Side-chain changes in a minibinder against an NlpC/P60 domain-containing protein

The target was an NlpC/P60 domain-containing protein from Bacillota.

Target sequence, possibly a single domain of the protein: MHLISDLVGRRFKEGATGPEEWDCWGLAVEIFRRFGIELPDYRLNCESVASGFVENRGGWLRCAGEIPVPALIVLTTQGICDHIGVYLGAGKFIHAHESAGVVIARTDHVFWKKRIEGYYVPGWLP

Starting minibinder sequence: MRKEILKSLNKIEKELKEEFPDQPKHVKVLLKFVKQLRDYTRNGGTKKEAEKIQKDIHEEKLKIVAEGLIELAIVATELIMIAYILIEMN

Computed backbone of the complex, before any changes:
């Protein structure tokens, strides 16, 4: 929590990679970097990145059991994978939401619990 | 959906009261929003009324974040997203 807490409350902006404005992928890259993991800079919007993971898997592995930290969490709107966050453990994830900004949310929240497609980790790392 | 929203609001209220029994200022304001959202969920209302509640929660979240109160910021966000559901249902 302390590793990423300074990001909470920062603003959403499509295409932004910080320091004060973030989109969903730009934020995910920064969170993973803070955990010591470098991710590719796809330079794509949140919807394109989310759908690309589900369709192509891009070297990422979908988690089948216990979810490691950090992991990508892929979210849906009406069944379409269009958003990404980063799982932080203990049923919490951080993401950049277009109306709420950078926030920490719970996976069991009434809004999110039926919108989680899955969790993904880098398959190219040990 | 109304039952799930009411369960979520009751859980948030219980956790706030348990974690913060002295109810500092921001907790009292968040509990007020819980009551407003619960009343709206039970009785219905206009889309504009739900949007106003959400706006007020956003303003409180900004204050909470400025003070570095991360656990309360999570709660404020939970309430914002419940308001979002209510707006979309209207």
């Amino acid at each position: 929590m302390h590793l990423i807490s300074d990001l909470v409350g920062r603003r959403f902006k499509e295409g932004a990679t910080g320091p004060e404005e973030w989109d969903c992928w730009g934020l995910a890259v920064e969170i993973f970097r803070r955990f010591g993991i470098e991710l590719p800079d796809y330079r794509l919007n949140c919807e394109s990145v989310a759908s690309g993971f589900v369709e192509n898997r891009g070297g990422w592995l979908r988690c089948a059991g216990e979810i490691p930290v950090p992991a990508l969490i892929v979210l849906t709107t009406q069944g379409i994978c269009d958003h990404i966050g980063v799982y932080l453990g203990a049923g919490k994830f951080i993401h950049a939401h277009e109306s709420a900004g950078v926030v920490i949310a719970r996976t069991d929240h009434v809004f999110w619990k039926k919108r989680i497609e899955g969790y993904y980790v880098p398959g190219w790392l040990p | 959906m109304r039952k799930e929203i009411l369960k979520s609001l009751n859980k948030i209220e219980k956790e706030l009261k348990e974690e913060f029994p002295d109810q500092p200022k921001h907790v009292k304001v968040l509990l007020k929003f819980v009551k407003q959202l619960r009343d709206y969920t039970r009785n219905g209302g206009t889309k504009k009324e739900a949007e106003k509640i959400q706006k007020d929660i956003h303003e409180e979240k900004l204050k909470i974040v400025a003070e570095g109160l991360i656990e309360l910021a999570i709660v404020a966000t939970e309430l914002i997203m419940i308001a979002y559901i209510l707006i979309e249902m209207n």

All structures and effects on binding described here were computed rather than measured.

1. Swapping in E78D made the design a much stronger predicted binder. In the binder's fourth helix, E78 had formed a salt bridge with target R106 and had rested against target H109, with which it shared a backbone hydrogen bond. D78 kept the H109 interactions but lacked the salt bridge in this model. Elsewhere, binder I74 gained contact with target R106, and binder M81 lost contact with target H97. The shorter acid may have fitted better beside the H109 loop, although the contacts alone did not explain so large a gain. This variant became the baseline.

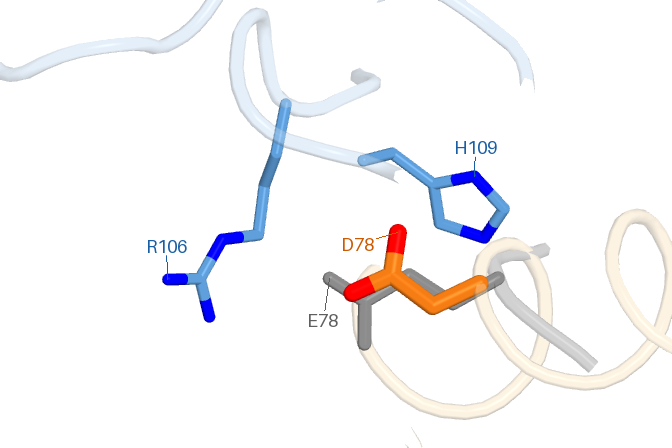
Binder change E78D with target R106 and H109, showing the old side chain in gray, the new one in orange and the target residues in blue. Here and below, any dashes link polar atoms that lie close in one sampled model; a bond that most other predictions lack is treated as absent in the text.

2. The I85V variant was dropped, as it was predicted to bind worse than the baseline. Binder I85, in the fourth helix, had lain against target V110 and F111, whereas valine, smaller by a methylene group, reached only F111. Some hydrophobic contact was thus lost, but whether this caused the decline was unclear.

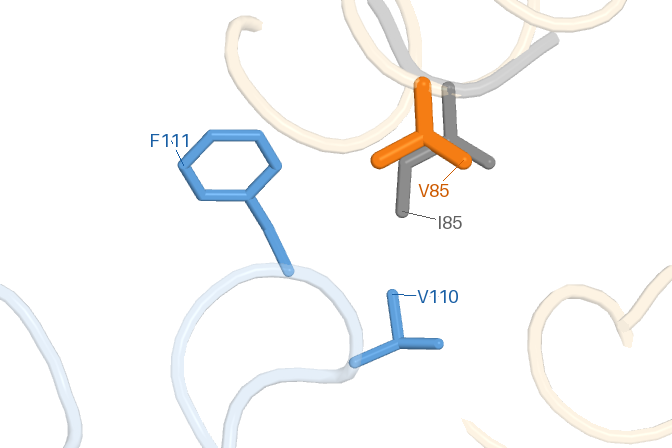
Binder change I85V with target V110 and F111.

3. Next to the baseline, the M1I variant bound worse in the prediction and was set aside. The binder's first residue, which sat in a loop, only grazed target V110, whether it was a flexible methionine or a branched isoleucine. The contacts offered no explanation for the loss.

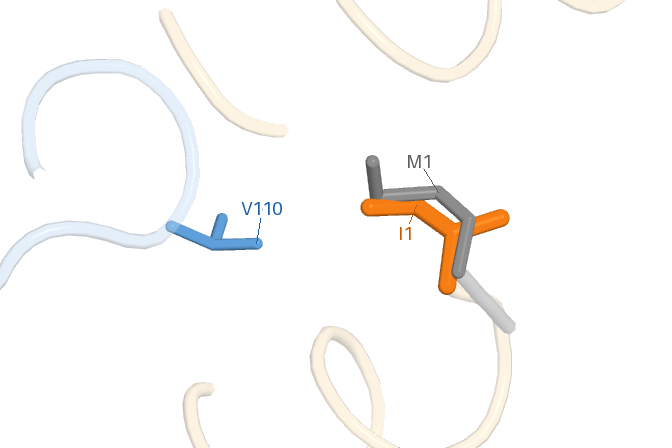
Binder change M1I beside target V110.

4. Introducing E71D left predicted binding about as strong as before. Binder E71, in the fourth helix, had formed a salt bridge with target K92, while the shorter aspartate found no consistent partner. The ion pair apparently contributed little, as is common where water competes for the charges. The baseline kept E71.

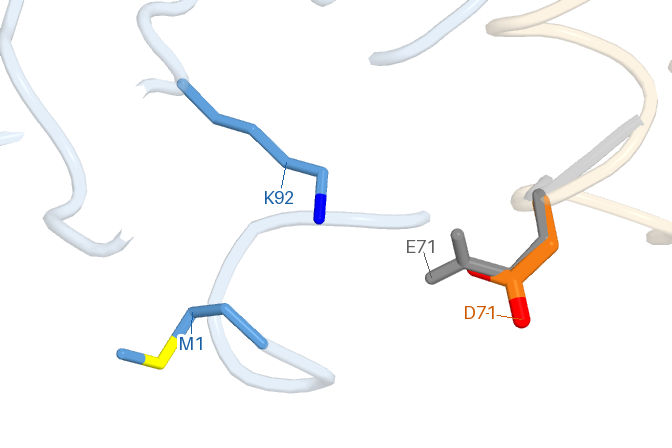
Binder change E71D with target M1 and K92.

5. The E4D variant brought neither gain nor loss in computed binding. In the binder's first helix, E4 had paired with target K113, whereas D4 merely brushed target V110. The salt bridge from binder E71 to target K92 also disappeared. As in the previous round, pairing with a target lysine seemed dispensable, and the change was not carried forward.

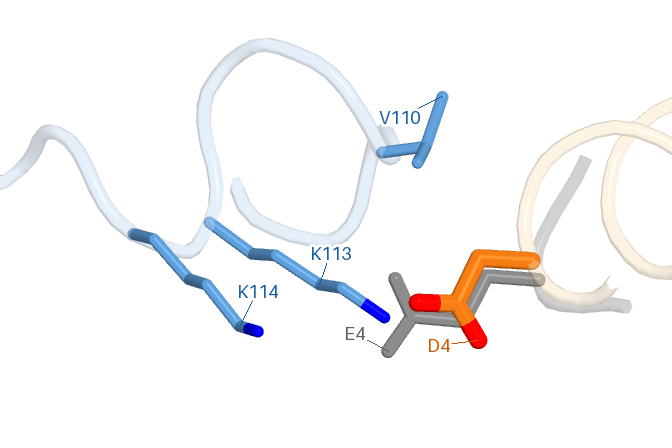
Binder change E4D with target V110, K113 and K114.

6. Compared with the baseline, the I80F variant was predicted to bind better. Binder I80, in the fourth helix, had made no lasting contact with the target, but the phenylalanine ring reached S99 and A100 in a target loop. Binder M81 regained target H97, and binder Y84 settled against target H97 and S99, while the bridge from binder E71 to target K92 was lost. The larger side chain probably filled unused space and extended the packed surface of the helix. I80F joined E78D in the baseline.

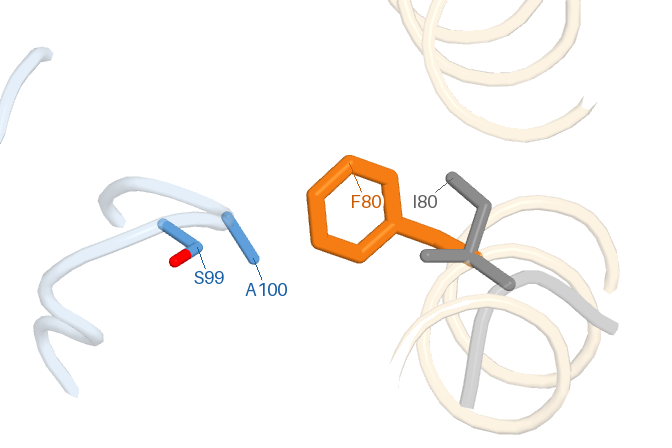
Binder change I80F with target S99 and A100.

7. Swapping in D78P produced a far weaker predicted binder, which was rejected. In the baseline model, binder D78 formed a salt bridge with target R106, in addition to its packing and backbone hydrogen bond with target H109. With proline, the binder could not be placed reliably on the target, so no new contacts could be assigned. Proline lacks both the charge and the amide hydrogen that a regular helix needs, and it may have distorted the fourth helix in the middle of the interface.

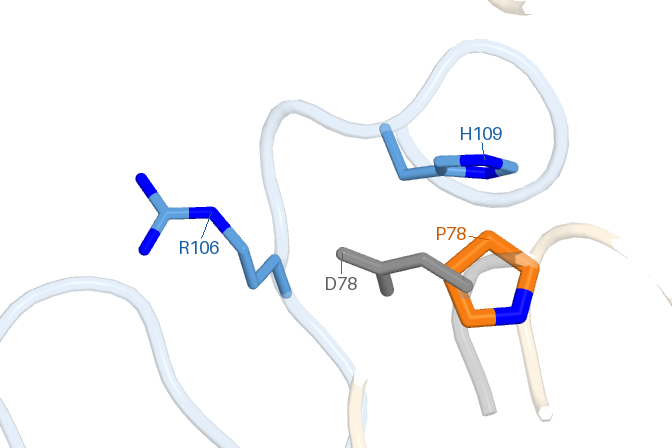
Binder change D78P with target R106 and H109.

8. The F80A variant was discarded, its modelled binding being far worse. Alanine at this fourth-helix position no longer reached target S99 and A100. Binder Y84 also parted from target H97 and S99, and binder K61, in the third helix, lost its hydrogen bond to the backbone of target A100. New contacts from binder D78 to target R106 and from binder M81 to target H109 did not compensate. Together with round 6, this suggested that the ring held its neighbours against the S99 loop as well as covering that loop itself.

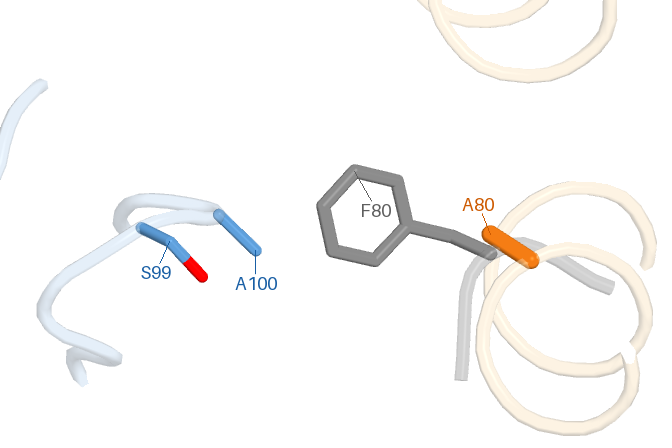
Binder change F80A with target S99 and A100.

9. Set beside the baseline, the K52R variant was expected to bind about equally well. Neither lysine nor arginine at this site in the binder's third helix engaged the target consistently. The change preserved the positive charge and had no interface contact to alter, which fitted the neutral result. It was not retained.

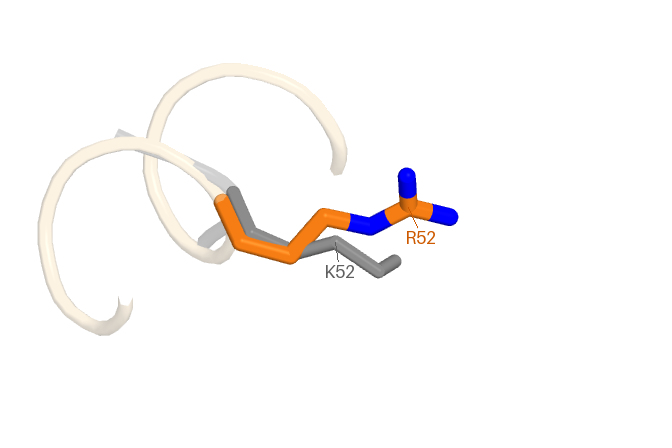
Binder change K52R, with no target residue near enough to be drawn.

10. Introducing K11D left an equally good predicted binder. Binder K11, in the first helix, had formed a salt bridge with target D108 while lying close to the like charge of target R106. Aspartate engaged neither, and a bridge appeared between binder E4 and target K113. Removing an attraction together with a repulsion may have had little net effect, or the site may simply have mattered little. The baseline kept K11.

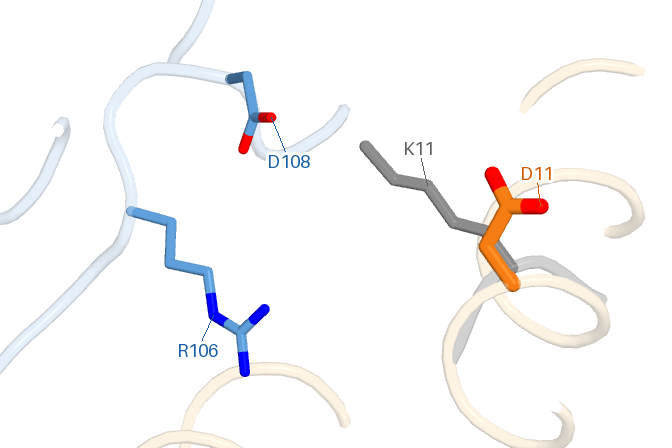
Binder change K11D with target R106 and D108.

11. The I85W variant showed no real gain or loss in predicted affinity and was not adopted. In this baseline, binder I85 contacted target F111, and tryptophan extended the contact to target V110. Covering more of this hydrophobic loop from the far end of the fourth helix thus seemed to add little, in contrast to the aromatic ring introduced at binder position 80.

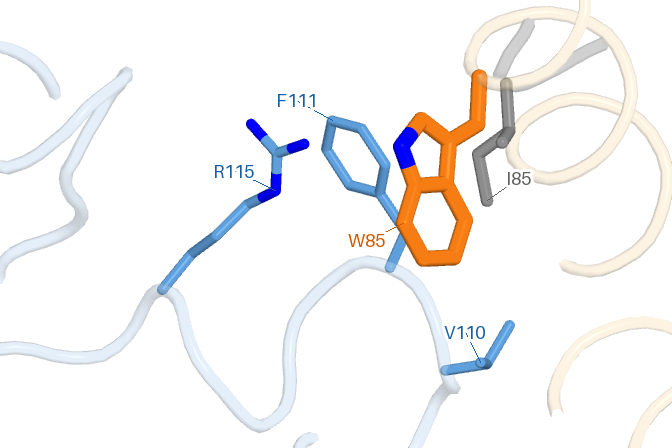
Binder change I85W with target V110, F111 and R115.

12. Relative to the baseline, the E4V variant bound about as well in the model. Binder E4 had made only glancing contact with target V110 and K114, whereas valine sat against V110. A nonpolar side chain was a reasonable chemical match for that residue, but the added contact from the first helix was probably too small to matter. The glutamate stayed.

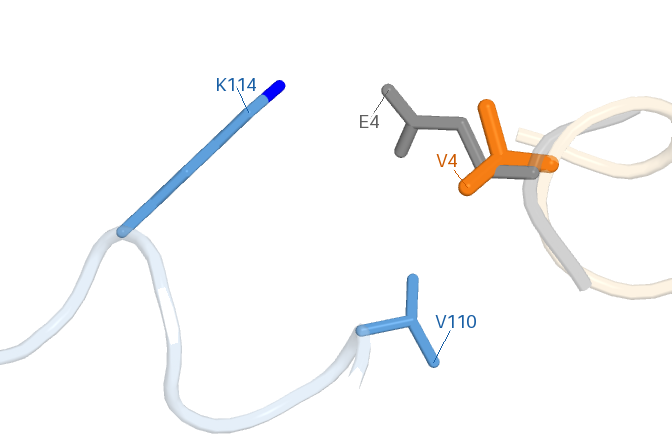
Binder change E4V with target V110 and K114.

13. Swapping in I85A left computed binding essentially unchanged. Even alanine maintained the contact with target F111, and binder I5 came to rest on target V110, possibly offsetting the smaller side chain. Since alanine and tryptophan were both tolerated at binder position 85 while valine was not, size alone could not account for the loss in round 2. The baseline retained I85.

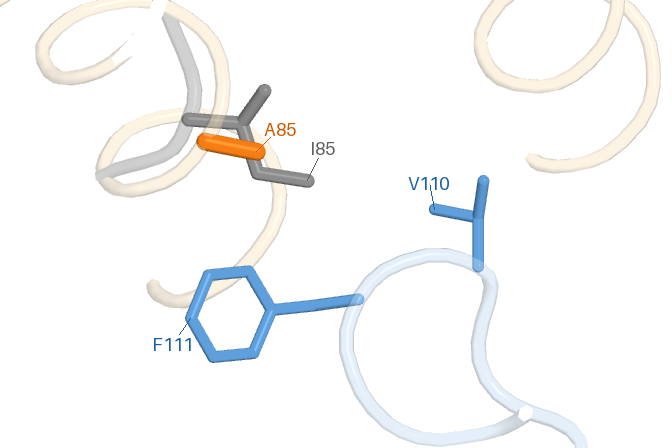
Binder change I85A with target V110 and F111.

14. The F80Y variant was neither better nor worse in predicted binding. Tyrosine preserved the binder's packing against target S99 and A100 and added hydrogen bonding to both the backbone and the side chain of S99. These bonds may only have repaid the cost of taking the polar groups out of water, leaving the shared ring as the likely source of the benefit at this position. Phenylalanine was kept.

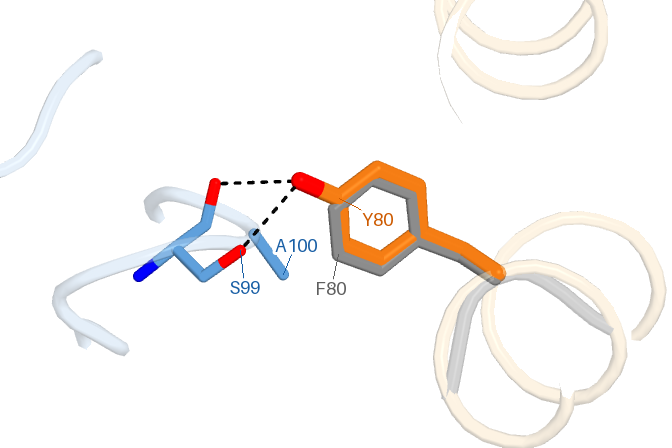
Binder change F80Y with target S99 and A100.

15. Next to the baseline, the I82L variant had about the same expected affinity. Binder I82, in the fourth helix, had only skimmed target H109 and V110, while its isomer leucine made fuller contact with H109. Binder M1 and E4 also closed against target V110. This extra packing around the loop brought no evident advantage, and the change was not taken up.

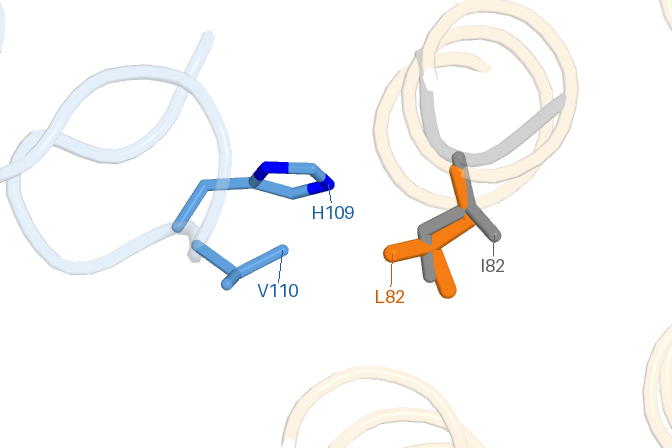
Binder change I82L with target H109 and V110.

16. Introducing E71Q left the design about as good a binder in the prediction. Binder E71 lay at the fringe of target M1 and K92 in this baseline, and the uncharged glutamine had no persistent contact. In agreement with round 4, the charge interaction at this fourth-helix site appeared unnecessary. The baseline was unchanged.

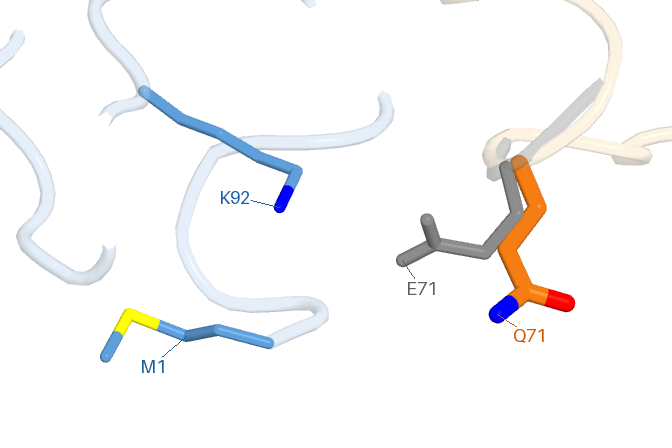
Binder change E71Q with target M1 and K92.

17. The I74V variant neither gained nor lost modelled affinity. In the binder's fourth helix, I74 had spanned the target strand residues K92, I104 and R106. Valine gave up K92 but still met I104 and R106, suggesting that a smaller branched hydrophobic residue supplied the packing that mattered. Isoleucine remained in the baseline.

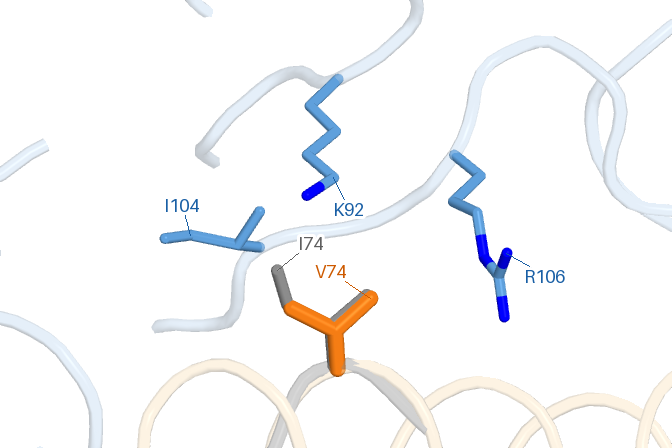
Binder change I74V with target K92, I104 and R106.

18. Compared with the baseline, the I70Q variant was predicted to bind equally well. Binder I70, early in the fourth helix, had leaned on target S5 and V8, which the polar glutamine touched only lightly. The salt bridge between binder E71 and target K92 returned. Because that bridge had seemed to count for little in earlier rounds, the lost packing was probably minor too. The change was not kept.

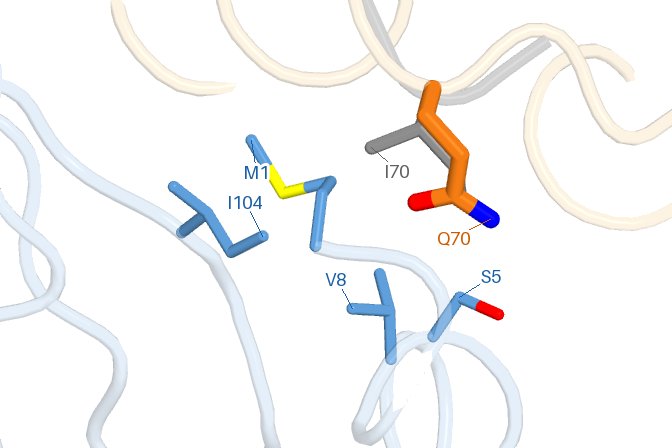
Binder change I70Q with target M1, S5, V8 and I104.

The best design overall was E78D+I80F, the baseline established in round 6. It was predicted to bind far better than the starting design, and its interface was modelled with confidence.

Final minibinder sequence: MRKEILKSLNKIEKELKEEFPDQPKHVKVLLKFVKQLRDYTRNGGTKKEAEKIQKDIHEEKLKIVAEGLIELAIVATDLFMIAYILIEMN

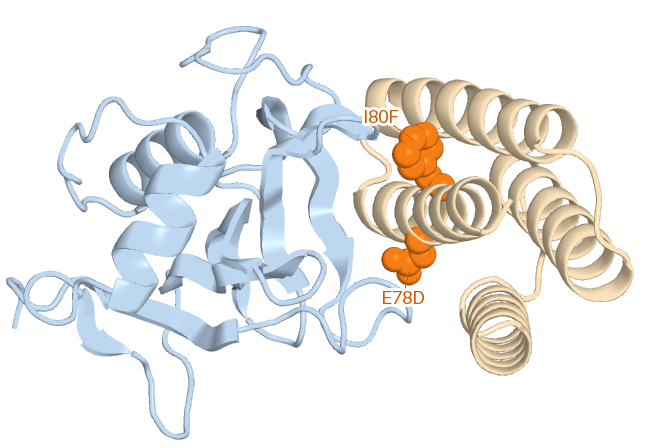
The whole final complex, with the target in pale blue, the binder in pale orange and the side chains changed by E78D+I80F as orange spheres.

The predictions favored a binder whose fourth helix lay across the target's strands and engaged the loops containing S99 and H109. At binder position 78 they strongly preferred aspartate to glutamate, placing a short acid beside target R106 and H109. At binder position 80 they favored an aromatic ring against target S99 and A100, with phenylalanine and tyrosine serving about equally. Around these sites, binder position 74 accepted isoleucine or valine against target I104 and R106. Binder T77 met target V103, binder M81 and Y84 covered target H97 and F111, binder V65 met target V8, binder K61 bonded to the backbone of target A100, and binder E15 paired with target R106, although none of these residues was varied.

The changes most clearly to be avoided were proline at binder position 78 and alanine at position 80. I85V and M1I were also disfavored, for reasons the contacts left unclear. Altering charge or packing at binder positions 4, 11, 70, 71 and 82 made little predicted difference. Among the changes tried, the models rewarded a short acid and an aromatic ring on an intact central helix, and gave little for additional contacts at its margins.